# Mutating a minibinder against a Bdellovibrio SAM-dependent methyltransferase

The target was a SAM-dependent methyltransferase from Bdellovibrio.

Target sequence: MQLIFDQLLPGQPVWDFCCDHGILGISAYRSGLFPEVYFVDQVAHIMDQLRARFSEKHFDELSTSRAEFFTSAGEDLDTVLKGNVVIAGVGTHTIFKILNSLHQKDLLQAQRVILCPQNYEDKLIGFLSEIPNFQYEFCNEHYEFVERGRARKLLILHKKSVMESV

Starting binder: HKISASELMRELLEPAFEPADELARDPELAEREARELAERVRRELGGDPELAERAARRLYEIVMRLVPMVARRQRAARQ

Folding the sequences together gives this model.
Amino acid sequence: MQLIFDQLLPGQPVWDFCCDHGILGISAYRSGLFPEVYFVDQVAHIMDQLRARFSEKHFDELSTSRAEFFTSAGEDLDTVLKGNVVIAGVGTHTIFKILNSLHQKDLLQAQRVILCPQNYEDKLIGFLSEIPNFQYEFCNEHYEFVERGRARKLLILHKKSVMESV
Amino acid sequence: HKISASELMRELLEPAFEPADELARDPELAEREARELAERVRRELGGDPELAERAARRLYEIVMRLVPMVARRQRAARQ
């Protein structure tokens, strides 16, 4: 979790595609370093628990961020995503479906996309490389770590710069 | 209607998300700005002194963290 937090671009929004609990998004919200934090999960009771935490006495008293909650499958979002997008704790097929759908709708406008698939990160890299006109490239800075006896990778994508001929 | 402590802090924090070049390059200027914002919070929330003090200290801490981080990101993006 700290590893992902350290990769967020400060001063920009954070989109947390919560696999459960929204812990990253809550940390971003409480840090004050991000103006907006968006929580996305299709599971209604997970989102209800998260909303309830934000309604607790004193949870929101001194917050400097805004939080918004989308009870939605990620691929079904219909708003523009800017800043940071984080998708962790789900399978490669789900990540690809989300990113491909958002790309096809021209909604994926985040400057940084951070991915931590549960398995098969090499397949995810391959799938993303096949998306026509995908606006992201893999960062040379990515992290390998072990979680519950499994080797995991944190995949960091940067939005490609648009360069004009001089 | 009254502005909440959160809303006030959000409004005051907004320039720190994209700091001006002078602020980004000068840590002493950044600290002076953070102190000025904290004092504005104390004045505007003076009806509740405990809340005002907590809000002022929190805003100061956030600005002092945020400005250097954004400045480093801005310099890296130029390279």

Every structure and binding outcome here was computed, not measured.

## P68D

Binder P68 sat in helix 3 and had no lasting contact with the target. Replacing it with aspartate was predicted to improve binding, and the variant became the incumbent.

D68 made no steady contact either, but binder F17 now reached target P10, and binder R65 lay against target S31 and hydrogen-bonded to its backbone. Proline disrupts helical hydrogen bonding, so its removal may have let helix 3 settle better against the target.

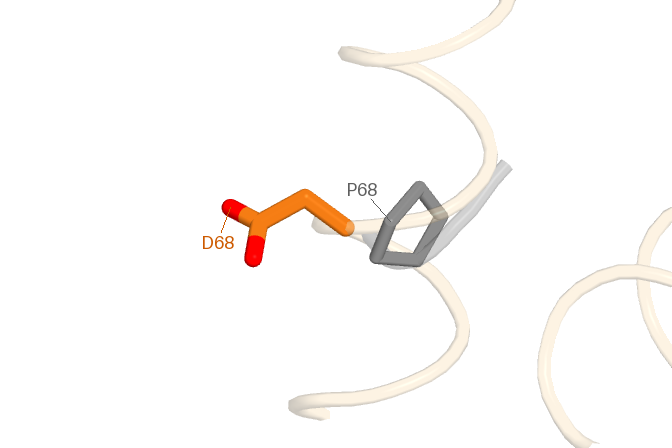
P68D, with the old binder superposed on the new pose, the old side chain gray and the new one orange; target residues, blue in close-ups, are too distant to appear. Throughout, dashed lines are the polar contacts of just the one model drawn; the discussion ignores those that don't recur across predictions.

## M69H

Binder M69, in helix 3, rested against target F5, D6, L8 and P10. Histidine left predicted binding about the same and was not kept.

H69 touched target F5, D6, P10 and L33 and hydrogen-bonded to the L8 backbone. Meanwhile, binder R73 lost its bonds to the backbone of target D6 and L8, so gain and loss plausibly cancelled.

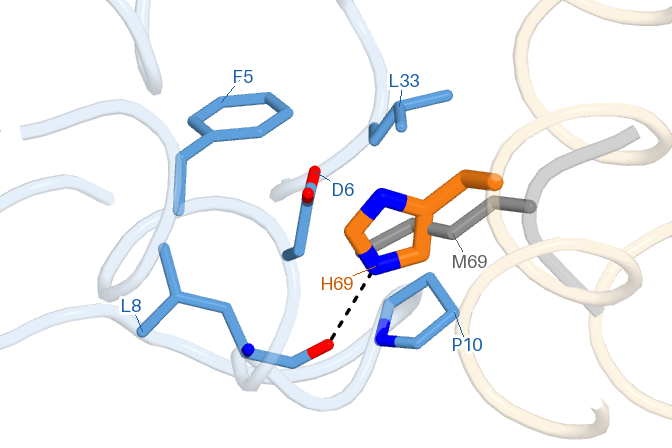
M69H beside target F5, D6, L8, P10 and L33.

## M9R+R10L+L66F

In binder helix 1, M9 touched target L62 and T64, while R10 touched T64 and hydrogen-bonded to the target S63 backbone. Binder L66, in helix 3, met target P10. Together the mutations were predicted to impair binding severely, and the incumbent stood.

R9 hydrogen-bonded to target G32 and T64 and touched P35, and F66 spread over target P10, G11 and L33. However, L10 made no steady contact, binder S6 lost its bond to target S63, and binder F17 left target P10 and G11. The larger side chains may have displaced helix 1, though no single mutation could be blamed.

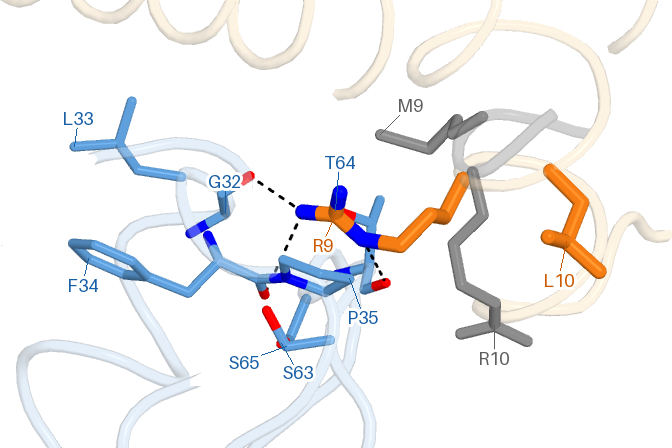
M9R and R10L with target G32 to P35 and S63 to S65.

## L13V+R65V+R73Q

Binder L13, in helix 1, leaned on target T64. In helix 3, R65 contacted target S31 and L33, and R73 hydrogen-bonded to the backbone of target D6, Q7 and L8. Shortening all three was predicted to impair binding greatly, and the variant was dropped.

No reliable complex emerged, so there were no new contacts to inspect. Lost reach was a possible cause, as was valine's poor fit to helices.

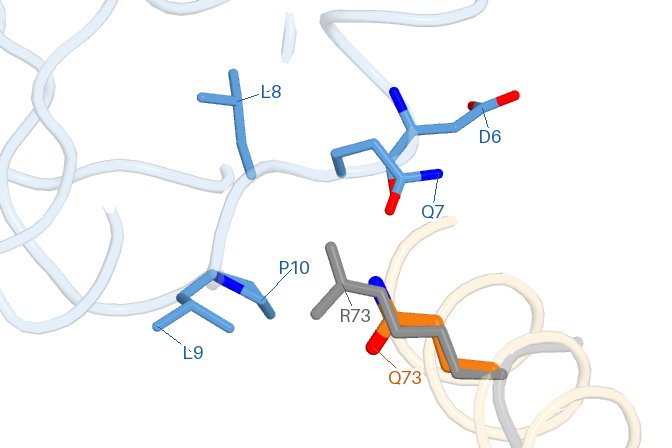
R73Q, superposed on the incumbent's pose, near target D6 to P10.

## A55E+L66F+R73E

Along binder helix 3, A55 grazed target L62, L66 covered target P10, and R73 held the target backbone from D6 to L8, close to the like charge of target R112. This combination was predicted to impair binding sharply and was discarded.

The binder could not be placed with confidence. Glutamate might complement target R112, but it cannot donate hydrogen bonds to backbone carbonyls as arginine does. A charge beside target L62 or extra bulk at binder position 66 could also have contributed.

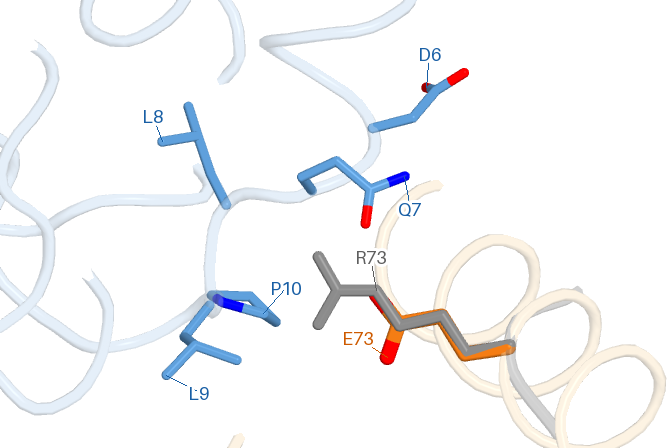
R73E, overlaid on the incumbent's pose, with target D6 to P10.

## F17Y+I62V+L66I

Binder F17, in helix 1, lay against target P10, G11 and L33, while I62 and L66 in helix 3 met target G32 and P10, respectively. These chemically conservative mutations were predicted to impair binding by a wide margin, leaving the incumbent in place.

The modelled pose was uncertain. Packing against glycine and proline depends closely on shape, so an added hydroxyl, a missing methyl or a shifted branch may have spoiled the fit.

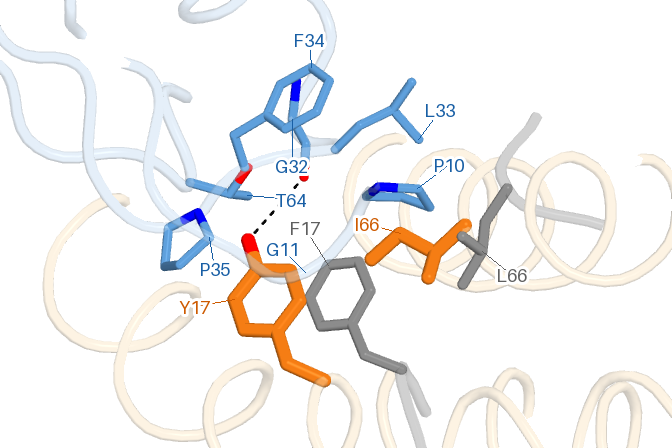
F17Y and L66I with target P10, G11, G32 to P35 and T64.

## R73L

Here binder R73, the hydrogen-bond donor to the target backbone at D6, Q7 and L8, was changed alone. Leucine was predicted to impair binding heavily, and the variant was set aside.

No dependable pose remained. A leucine side chain cannot make those bonds, which suggested that this incumbent relied on them to anchor the end of helix 3, despite the nearby positive charge of target R112.

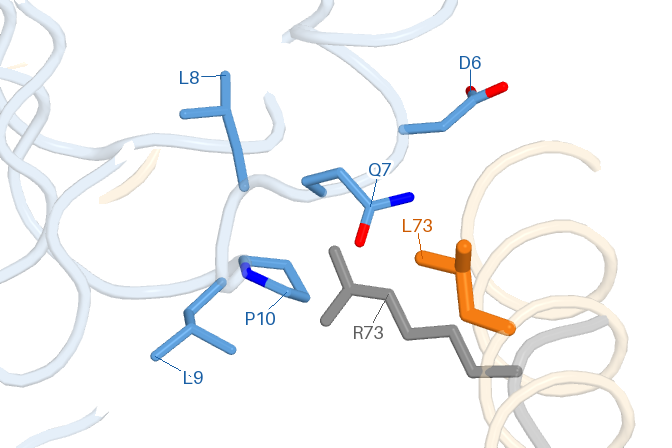
R73L, placed on the incumbent's pose, beside target D6 to P10.

## D26N+M69H+R73L

Binder D26 lay in a loop without steady target contact. M69 touched target F5, D6, L8 and P10, and R73 bonded to the adjoining target backbone. The three mutations were predicted to improve binding and joined P68D in a new incumbent.

H69 hydrogen-bonded to the target L8 backbone amid F5, D6, P10 and L33, while L73 rested on target Q7. N26 remained uninvolved at the interface. Histidine probably supplied a replacement anchor, making arginine dispensable. That would explain why M69H alone was neutral and R73L alone was damaging, although a contribution from D26N could not be excluded.

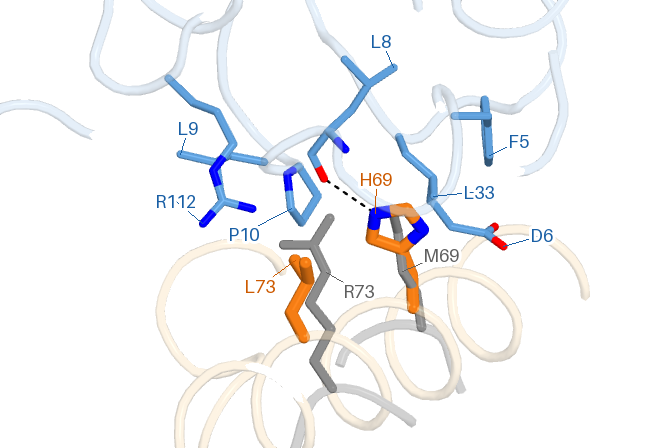
M69H and R73L among target F5, D6, L8, L9, P10, L33 and R112.

## E18A

Binder E18, in helix 1, had no regular partner on the target. Predicted binding was essentially unchanged with alanine, so the incumbent kept its glutamate.

A18 was likewise unengaged. Binder R10 gained contact with target T64 and moved away from target R66, without evident benefit. The side chain at position 18 seemed to matter little.

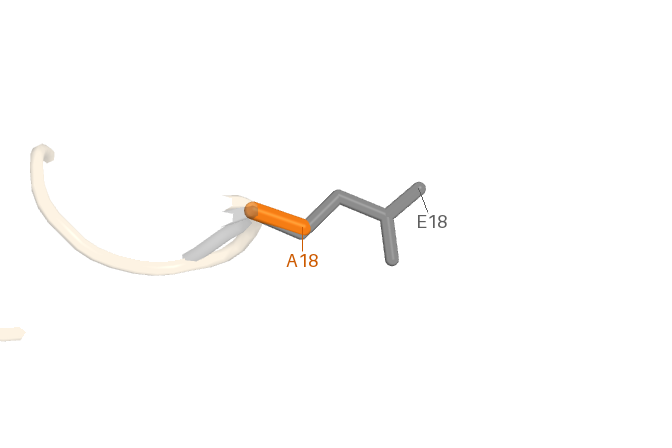
E18A, with no target residue near enough to draw.

## M9L+E28P+E61D

Binder M9 lay against target L62 and T64, whereas binder E28 in helix 2 and binder E61 in helix 3 had no persistent target contacts. The variant was predicted to impair binding severely and went no further.

It had no trustworthy placement on the target. Proline in helix 2 and aspartate, a weaker helix former than glutamate, in helix 3 might have disturbed the fold, but their effects were not separated from that of M9L.

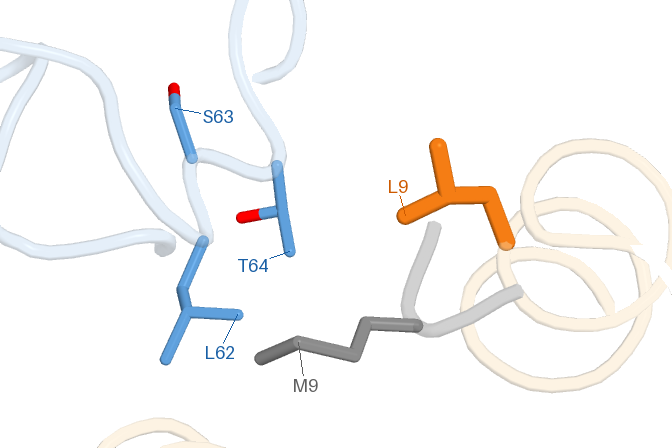
M9L, superposed on the incumbent's pose, with target L62, S63 and T64.

## R10Y+L66Y+L73K

Binder R10 sat against the similarly charged target R66, binder L66 against target P10 and L33, and binder L73 against target Q7. Mutating them together was predicted to impair binding greatly, and nothing was carried forward.

The complex was too uncertain to assign contacts. Tyrosine may have been too large and polar for the P10 and L33 patch, consistent with the earlier losses in variants that replaced L66, though none changed it alone.

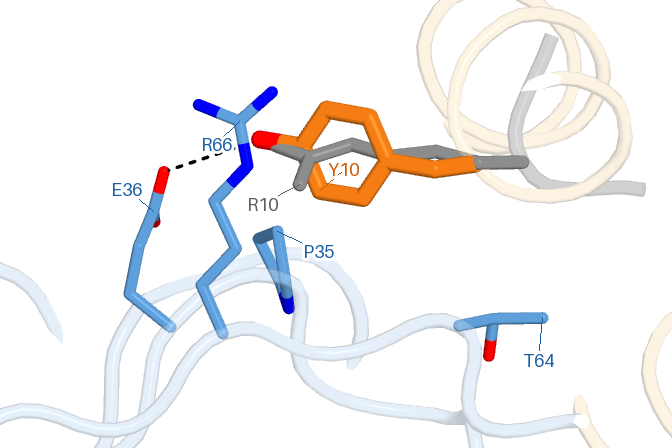
R10Y near target P35, E36, T64 and R66.

## M9L+E44R+R57Q

This variant changed binder M9, the neighbour of target L62 and T64, along with binder E44 in helix 2 and R57 in helix 3, neither a steady target contact. It was predicted to impair binding drastically, and the incumbent stayed.

No convincing pose was found, and the old contacts did not explain why. Reversing one charge and removing another could have upset interactions within the binder.

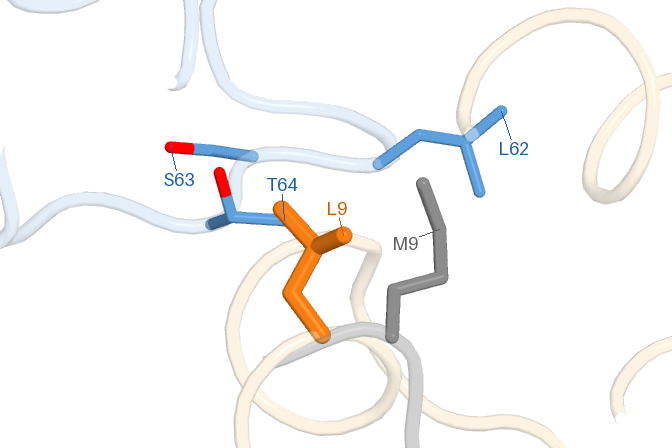
M9L, overlaid on the incumbent's pose, beside target L62 to T64.

## R54Q

Binder R54, in helix 3, formed a salt bridge with target E61. On its own, glutamine was predicted to impair binding profoundly, so arginine was retained.

The binder no longer had a well-defined position. Shorter and uncharged, glutamine cannot preserve the ion pair, which probably secured the end of the interface opposite binder H69.

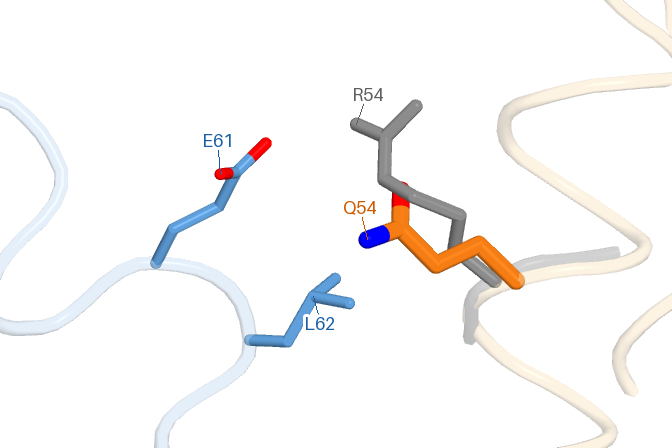
R54Q, placed on the incumbent's pose, with target E61 and L62.

## M9L+E11Q+P19Q

All three sites lay in binder helix 1, where M9 touched target L62 and T64, and E11 and P19 had no lasting target partners. The variant was predicted to improve binding and became the incumbent.

L9 kept only target T64, neither glutamine engaged the target, and binder R65 lost its hydrogen bond to target S31, so the contacts did not explain the gain. Removing a helical proline may have helped, as with P68D. Leucine was evidently acceptable at position 9 here, which shifted suspicion for the earlier M9L losses toward the accompanying mutations.

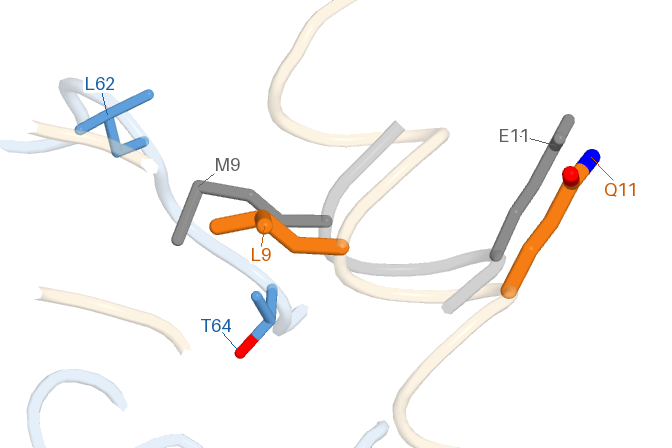
M9L and E11Q with target L62 and T64.

## R10I+R58K+L66R

Binder R10 now touched target T64. In helix 3, R58 hydrogen-bonded to the target R30 backbone, and L66 covered target P10 and L33. These mutations were predicted to impair binding sharply and were not adopted.

Binder I10 and R66 kept their predecessors' partners, but K58 abandoned target R30 for a salt bridge with target D60 and contact with L62, including a backbone hydrogen bond. Binder F17 lost target G11, and L73 lost target Q7. The new polar contacts apparently could not offset these losses or the cost of a charge on a nonpolar patch.

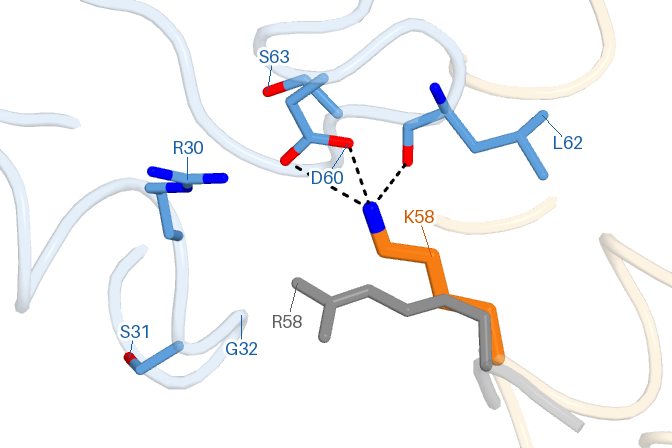
R58K with target R30 to G32, D60, L62 and S63.

## P68D+D26N+M69H+R73L+M9L+E11Q+P19Q

The best design carried these seven mutations, which together were predicted to improve binding greatly over the start, with a confidently modelled interface.

Final binder: HKISASELLRQLLEPAFEQADELARNPELAEREARELAERVRRELGGDPELAERAARRLYEIVMRLVDHVARLQRAARQ

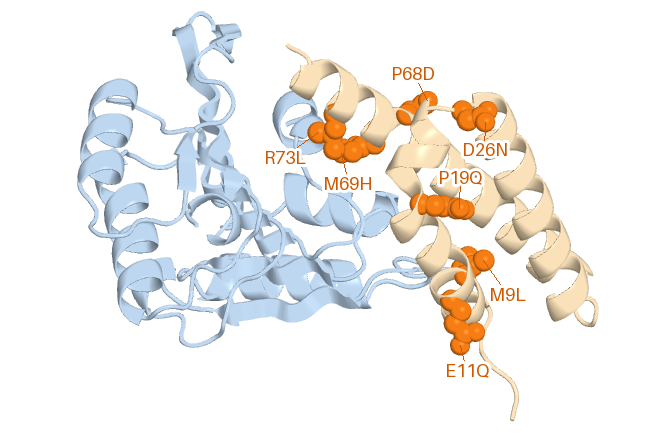
The final complex, with the target pale blue, the binder pale orange and side chains that differ from the start as orange spheres.

## What this target wants from a binder

The predictions favored a helix 3 with polar anchors flanking a nonpolar middle. At one end, binder R54 paired with target E61. At the other, the target backbone around L8 called for a hydrogen-bond donor, either binder R73 or, in the best design, H69 accompanied by L73. That design also paired binder R72 with target D6 and binder R58 with the target R30 backbone.

Between the anchors, the predictions favored hydrophobic binder F17, I62 and L66 against target P10, G11, G32 and L33, though the evidence came from combined mutations. In helix 1, binder L9, R10 and L13 gathered around target T64, while S6 bonded to the target S63 backbone.

The models argued against neutralizing binder R54 or removing R73 without another donor and, less directly, against aromatic or charged residues at position 66. They also tended to favor helices without prolines, even at positions that made no steady contact with the target.